# Reading a nanobody interface on a phage acetyltransferase domain, one mutation at a time

The target is an N-acetyltransferase domain-containing protein from an uncultured Caudovirales phage. The binder is a nanobody, a single antibody domain that contacts its target mainly through three loops, CDR1 to CDR3. Both chains are numbered sequentially from their first residue.

Target sequence: MKLARLNEADLLYVADNMRALDADEVFATSWTDDRASLVSGILAGGEFGWIAGDGGLPIAAFGAVPSWNGVWQVWMFATDDWPKVAAGVTRFIKRVMIPSLEEVGCHRAECRSMDTHTVAHKWLKALGAHKESEMKHYGRDGQTFYLYCWTRPITQPHSLKTK

Starting binder sequence: EVQLLESGGGLVQPGGSLRLSCAASGRTFSKYEIGWFRQAPGKGREFVATISISGDKTYYGDSVKGRFTISRDNSKNTAYLQMNSLRAEDTAVYYCAALLFFPGIPPDRRGFDYWGQGTQVTVSS

A model of the two together, with the target as the first chain:
Amino acid sequence: MKLARLNEADLLYVADNMRALDADEVFATSWTDDRASLVSGILAGGEFGWIAGDGGLPIAAFGAVPSWNGVWQVWMFATDDWPKVAAGVTRFIKRVMIPSLEEVGCHRAECRSMDTHTVAHKWLKALGAHKESEMKHYGRDGQTFYLYCWTRPITQPHSLKTK
Amino acid sequence: EVQLLESGGGLVQPGGSLRLSCAASGRTFSKYEIGWFRQAPGKGREFVATISISGDKTYYGDSVKGRFTISRDNSKNTAYLQMNSLRAEDTAVYYCAALLFFPGIPPDRRGFDYWGQGTQVTVSS
Repeated sequence: MKLARLNEADLLYVADNMRALDADEVFATSWTDDRASLVSGILAGGEFGWIAGDGGLPIAAFGAVPSWNGVWQVWMFATDDWPKVAAGVTRFIKRVMIPSLEEVGCHRAECRSMDTHTVAHKWLKALGAHKESEMKHYGRDGQTFYLYCWTRPITQPHSLKTK
Repeated sequence: EVQLLESGGGLVQPGGSLRLSCAASGRTFSKYEIGWFRQAPGKGREFVATISISGDKTYYGDSVKGRFTISRDNSKNTAYLQMNSLRAEDTAVYYCAALLFFPGIPPDRRGFDYWGQGTQVTVSS
């Protein structure tokens, strides 16, 4: 597995070649189903984003964006080649991404996953997330979503350092 | 940031047509999806239409589908709403918006949505 920072070419490749359940989920909460619009929005979203690839081919895009102090939104989508990078991406999230978020004061990370996307739910649980709520009729076609989150005890609530 | 200015509103008879324009200034109009929304007196803001950044994908609210057409010209930093077969219930202030798509994040979280000040459309005999 090779890891790179977000870039337009690799991100568009992954977005154009998303596995069906990722595409269904991503576009259920959008105004259009446009892959270029998805790429443009992600590139505007900040510096916590990566591309995982294998054999010179981009396979997965993932990252996090801040909502407000200590609260982050996480996102991920991949091609059907996801199994080739799944172990490496999981290890990177646990060993690098999560500690980096903790260092900048993250006390909650969350994402929304469509109820039928059971492979994603299993992976989120393996990453330490739990299902916090059910969001009925959340998607643009009435799809149900689950809110998954990671939370940590606040160790220094009066000494907030944000970026 | 992007600044938006609507134009082309006015008074029109039922069955008539109008074309609204949304002129953008500032950075990178071509990186935003463009939406049209409307608000009648005493009502909430209603979705009218959206168009993707390339212009090749469009979506319409049920009340306007088949009568309204959204388009954009990225070389002129302008989006358009062609409104045909106008009805009294189309009377509203029409707003354009520059919208960012972000995967799996609620629309109200998109702190980068920019709105014009609106243009009045009145359909009256």

The site on the target combines two characters. One part is largely nonpolar: V26, L38, I42, V65 and W75, with the small residues A36, G41, A44 and G45 nearby. The other is a more polar loop holding W31, T32, D33 and D34. Y138 and R112 lie toward another edge.

In the starting design, the binder's CDR3 residues F101, F102 and P103 cover the nonpolar part. Its CDR2 residue K57 forms a salt bridge with the target's D33, and its CDR1 residue E33 hydrogen-bonds to the target's T32 and S37. Binder T50 sits against the target's W31.

Every structure and every effect described here is a model's prediction; none has been checked at the bench.

## 1. I to N at position 53, F to Y at position 101, F to H at position 102

With these three mutations, in CDR2 and CDR3, the candidate comes out behind in the prediction, so the starting design remains the running best. Before the change, binder I53 packs against the target's A36 and S37, F101 lies among V26, F27, S30, S37 and L38, and F102 covers G41, I42, G45, V65 and W75. The model finds no reliable placement for the replacements. More polar side chains probably suit these largely nonpolar surroundings less well, but the three changes cannot be judged separately.

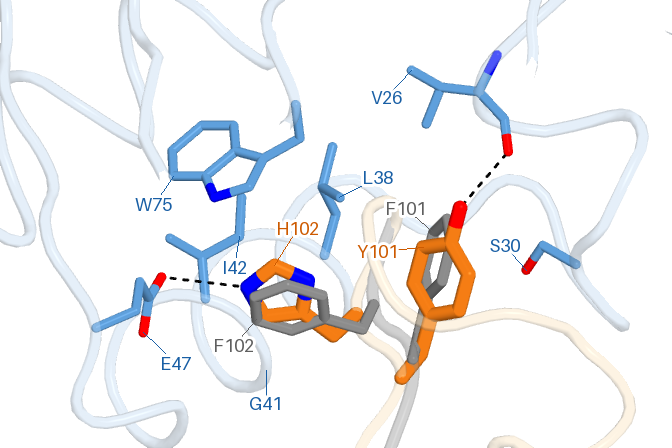
Gray shows the old binder side chains and orange the new ones for F to Y at position 101 and F to H at position 102, with target residues including V26, L38, I42 and W75 in blue. Dashes in these pictures mark polar contacts in a single prediction; the description keeps to bonds found in a majority of the models.

## 2. G to Q at position 104

This CDR3 mutation leaves predicted binding about level, and the running best is unchanged. Binder G104 only brushes the target's T29 and R112. Q104 reaches much further: it hydrogen-bonds to the target's E25 and to the backbone of M76, and packs against E25, V26 and W75. Those additions bring no predicted gain. Perhaps they are offset by the cost of holding a longer, flexible side chain in place.

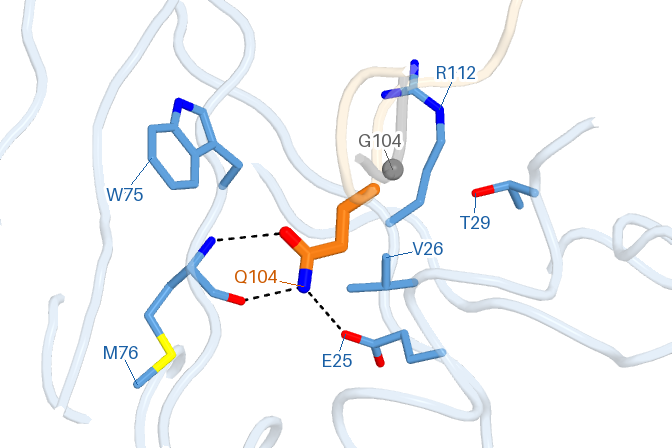
G to Q at position 104, shown with the target's E25, V26, T29, W75, M76 and R112.

## 3. T to W at position 50

Put tryptophan at this CDR2 position and predicted binding is far weaker; the running best stays. The original threonine rests against the target's W31. The model gives no dependable position for W50, so its new contacts cannot be read. A likely reason is size: a large aromatic side chain may not fit where a small one sat.

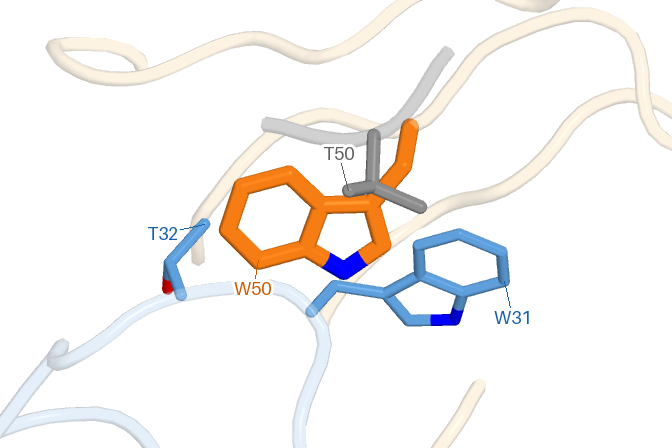
T to W at position 50, beside the target's W31 and T32.

## 4. P to R at position 106, D to E at position 108, F to L at position 112

This CDR3 trio is expected to enhance affinity, and it becomes the new running best. Binder P106 packs on the target's R112, whereas R106 packs on Y138. E108 makes only slight contact with the target's W31, and position 112 has no steady contact before or after. Nearby, the backbone of binder G104 gains hydrogen bonds to the target's T29 and Y138, while binder Y59 loses its hydrogen bond to D33. Arginine's length may help it reach Y138, but the benefit belongs to the set, not to any one mutation.

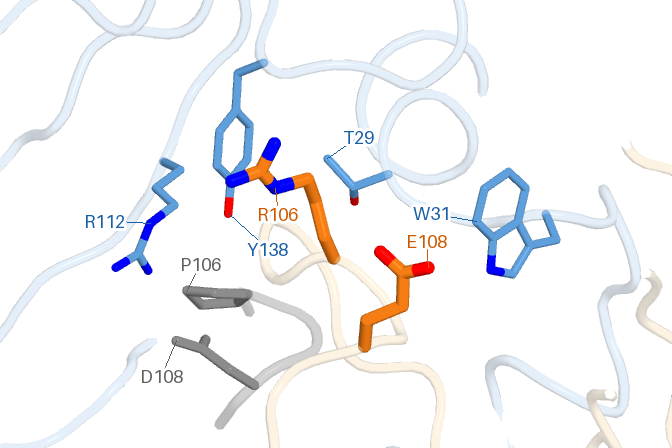
P to R at position 106 and D to E at position 108, with the target's T29, W31, R112 and Y138.

## 5. R to Y at position 110

On the updated design, this mutation is expected to hurt, and it is not carried forward. Binder R110 has no steady contact with the target, while Y110 hydrogen-bonds to the backbone of G45 and packs on V65. Other CDR3 contacts disappear: F102 with the target's Q73, the G104 backbone with Y138, and P107 with W31. The bulky tyrosine may buy its own contacts at its neighbors' expense.

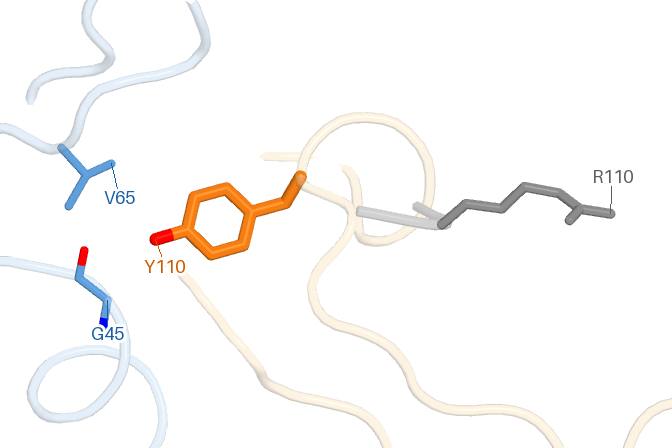
R to Y at position 110, with the old binder laid onto the new pose and the target's G45 and V65 drawn.

## 6. F to L at position 101

Here the candidate falls far behind in the prediction, and the running best keeps F101. Leucine still packs on the target's F27, S30, S37 and L38, losing only V26. Binder F102 also loses Q73, and Y59 loses R140, while P103 gains W75. A smaller side chain fills less space, but such modest changes do not really explain so large a drop.

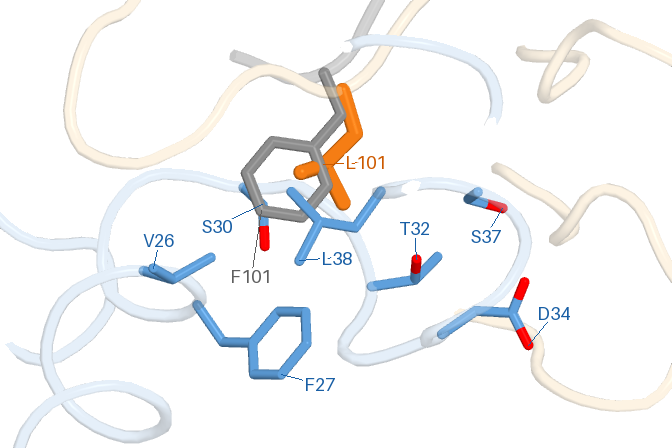
F to L at position 101, with target residues including V26, F27, S30, S37 and L38.

## 7. F to E at position 101, P to A at position 103, E to Q at position 108

Together, these three CDR3 mutations are expected to reduce affinity greatly, so the candidate is set aside. F101 and P103 had covered nonpolar target residues, including V26, L38 and I42, while E108 made only slight contact with W31. None of the three replacements has a trustworthy modelled position. A charged glutamate is probably a poor substitute for phenylalanine in this setting, though the trial cannot divide the loss among the mutations.

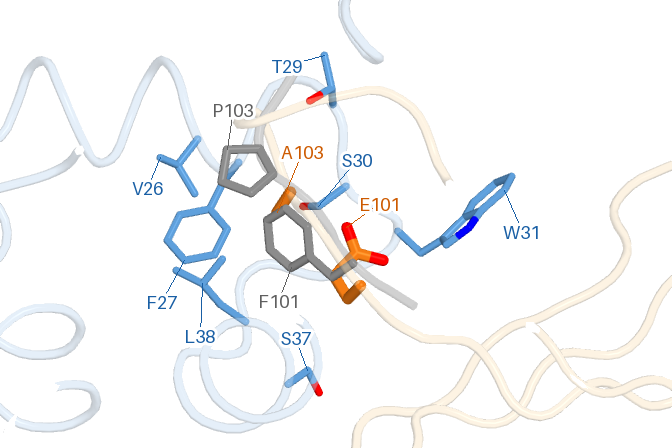
F to E at position 101 and P to A at position 103, near target residues including V26, F27, W31 and L38.

## 8. I to L at position 53

Swapping one aliphatic side chain for another in CDR2 makes almost no difference to predicted binding, and the running best remains in place. L53 keeps the packing on the target's A36 and S37, although the backbone hydrogen bond to S37 is no longer seen. The similar size and nonpolar character of the two residues plausibly account for the near tie.

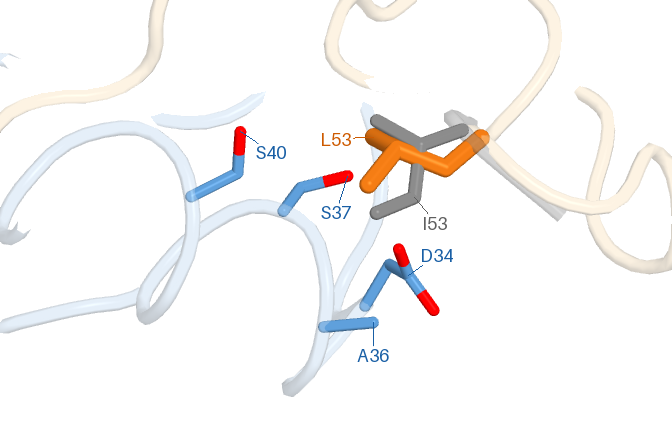
I to L at position 53, with the target's D34, A36, S37 and S40.

## 9. G to A at position 104

Though this adds only a methyl group, predicted binding is much weaker, and G104 stays in the running best. In that design, the glycine's backbone hydrogen-bonds to the target's T29 and Y138; A104 cannot be placed with any certainty. Size alone is not a satisfying explanation, because the larger glutamine was roughly neutral here in the starting design. The contacts leave the difference unresolved.

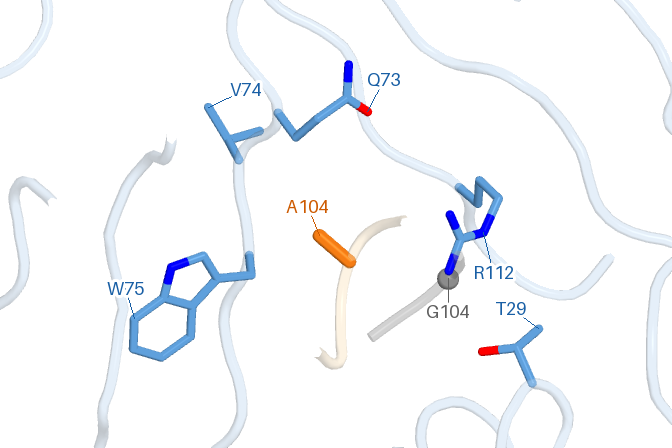
G to A at position 104, with the target's T29, Q73, V74, W75 and R112.

## 10. R to D at position 109

Reversing the charge at this CDR3 position puts the candidate ahead in the prediction, and D109 enters the running best. Neither residue does much directly: R109 has no steady target contact, and D109 only grazes Y138. Around it, binder R110 gains a hydrogen bond to the backbone of the target's G41, L100 packs on G41, and P103 packs on W75. The G104 backbone loses Y138. The benefit may therefore be indirect, through the rest of the loop.

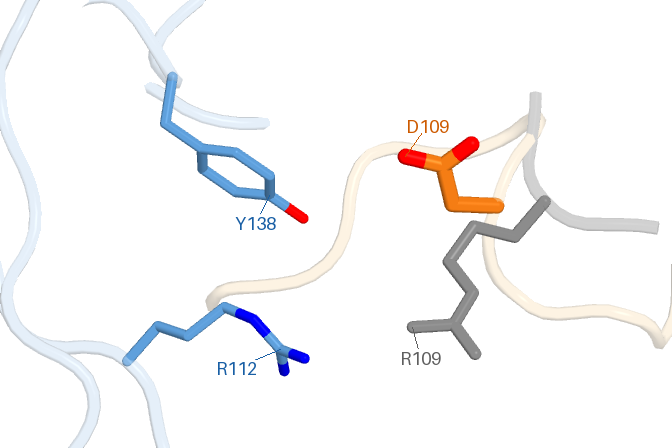
R to D at position 109, with the target's R112 and Y138.

## 11. F to L at position 101, now alongside D109

Repeated in the new background, this mutation is expected to help, and L101 joins the running best. Leucine packs on the target's S30, S37 and L38, giving up V26 and F27, while binder P103 picks up V26. That handover may soften the loss of the larger ring. Still, the contacts do not fully explain why the same mutation fared so differently before D109 was present.

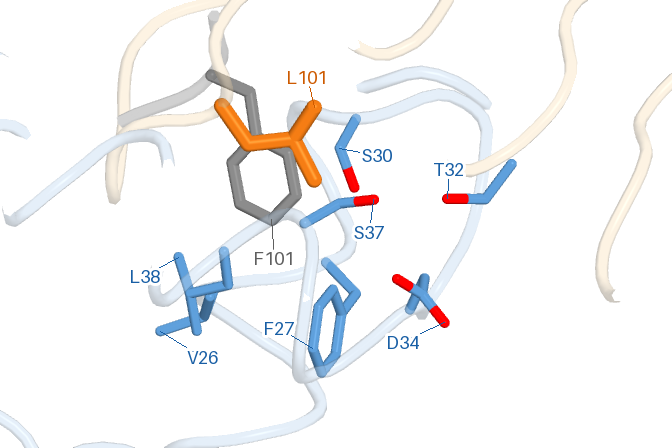
F to L at position 101 in the later background, with target residues including V26, F27, S30, S37 and L38.

## 12. S to T at position 52, F to H at position 102, D to S at position 109

For this combination, predicted binding is far weaker, and none of it is kept. T52 adds packing on the target's T32 to the existing contact with D34. H102 still packs on V65 and W75, exchanging Q73 for I42. Position 109 has no steady contact either way. The whole pose shifts, however, and the backbone hydrogen bond from binder K31 to the target's S40 is lost. Histidine's greater polarity may suit the nonpolar patch poorly, but the trial does not isolate it.

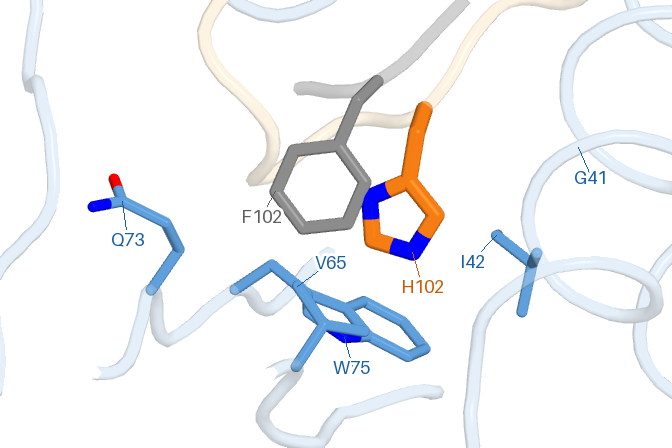
F to H at position 102, with the target's G41, I42, V65, Q73 and W75.

## 13. P to N at position 103

Asparagine here is expected to reduce affinity sharply, so P103 remains. The proline packs on the target's V26, L38, I42 and W75, an almost wholly nonpolar group. No reliable placement emerges for N103. A polar amide is probably a poor match for those neighbors.

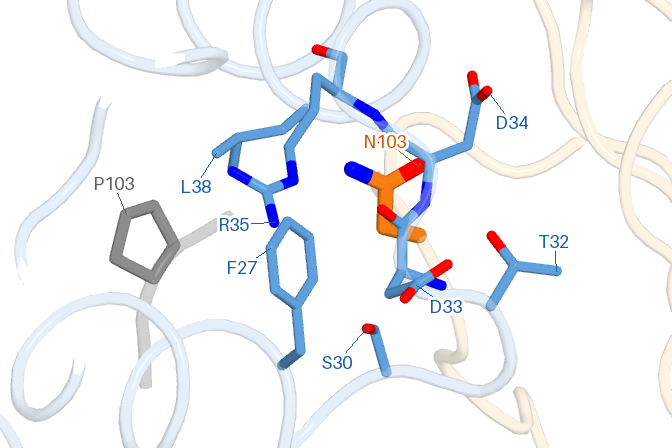
P to N at position 103, with the variant laid onto the earlier design's pose and target residues including F27, S30, D33 and L38.

## 14. K to R at position 57

Although this CDR2 mutation preserves the positive charge, the candidate comes out behind, and lysine is retained. R57 keeps the salt bridge with the target's D33 and the packing on T32 and D34. It loses the hydrogen bond to D33's backbone and the packing on D33. Charge alone seems insufficient; arginine's larger, differently shaped end may fit less well.

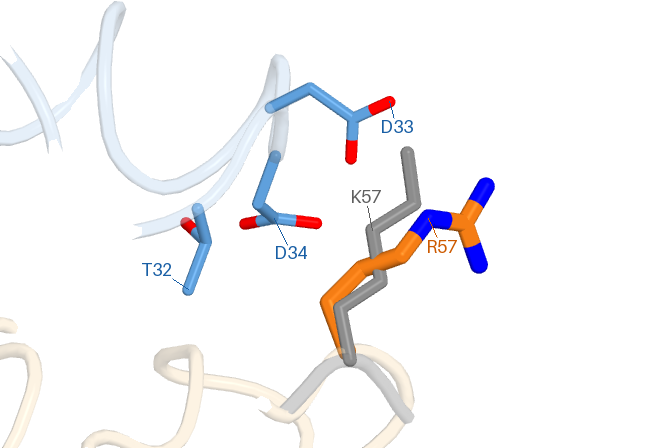
K to R at position 57, with the target's T32, D33 and D34.

## 15. E to N at position 33

Predicted binding drops steeply with this CDR1 mutation, and the running best keeps E33. The glutamate hydrogen-bonds to and packs against the target's T32 and S37. N33 has no dependable modelled position. Being shorter and uncharged, asparagine may be unable to replace both contacts.

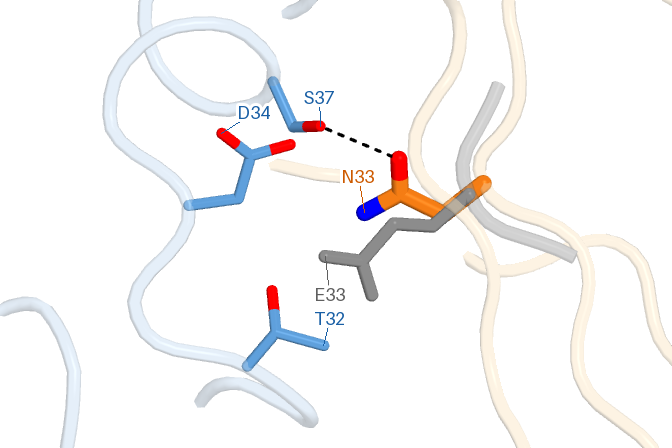
E to N at position 33, with the target's T32, D34 and S37.

## 16. P to H at position 107

Histidine at this CDR3 position leaves the candidate far behind in the prediction, so P107 stays. The proline packs on the target's S30 and W31; H107 keeps only a slight touch on W31. Binder E108 also loses its hydrogen bond to W31, and the I53 backbone loses S37. New packing by L101 on F27 and I105 on R112 does not compensate. The more polar, differently shaped histidine may disturb this packed stretch.

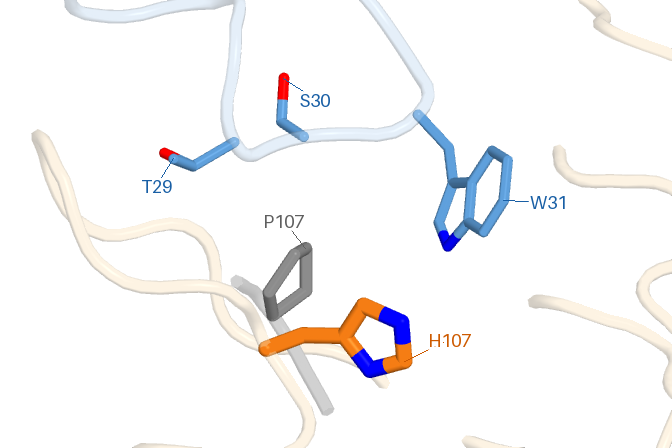
P to H at position 107, with the target's T29, S30 and W31.

## The resulting design

The overall best is the candidate from trial 11, carrying L101, R106, E108, D109 and L112. Its predicted binding is far stronger than that of the starting design.

Final binder sequence: EVQLLESGGGLVQPGGSLRLSCAASGRTFSKYEIGWFRQAPGKGREFVATISISGDKTYYGDSVKGRFTISRDNSKNTAYLQMNSLRAEDTAVYYCAALLLFPGIRPEDRGLDYWGQGTQVTVSS

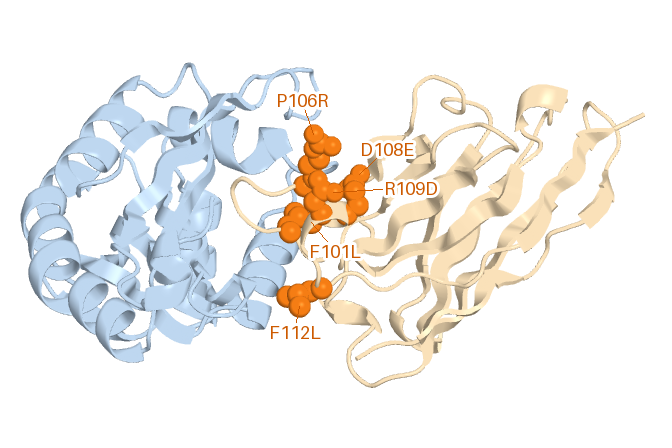
The whole final complex, with the target pale blue, the binder pale orange and the side chains that differ from the start as orange spheres.

## What this target wants from a binder

Over the target's nonpolar patch, the predictions favor keeping P103 and a nonpolar residue at position 101. Leucine is favored there only once D109 is present; phenylalanine is the better choice before that. F102 also covers this patch, and both candidates with histidine there fared worse, though always alongside other mutations.

Toward the polar loop, they favor glutamate at 33 for T32 and S37, and lysine at 57 for D33. Keeping the charge at 57 is not enough, since arginine does worse. At 50, the small threonine is favored beside W31 over tryptophan. Position 53 accepts isoleucine or leucine about equally.

Along the rest of CDR3, the predictions favor P107 against S30 and W31, and arginine over tyrosine at 110. Aspartate at 109 helps in its background despite touching little. R106 and E108 face Y138 and W31 in the final model, but they arrived together with L112, so their separate value is unknown. Glycine is the safer choice at 104: alanine is strongly disfavored in the improved background, while glutamine was neutral only in the original one.

The broad advice is to match nonpolar with nonpolar, preserve the specific polar contacts, and avoid bulk beside W31. New contacts alone are a poor guide: glutamine at 104 and tyrosine at 110 both gained them without any predicted benefit.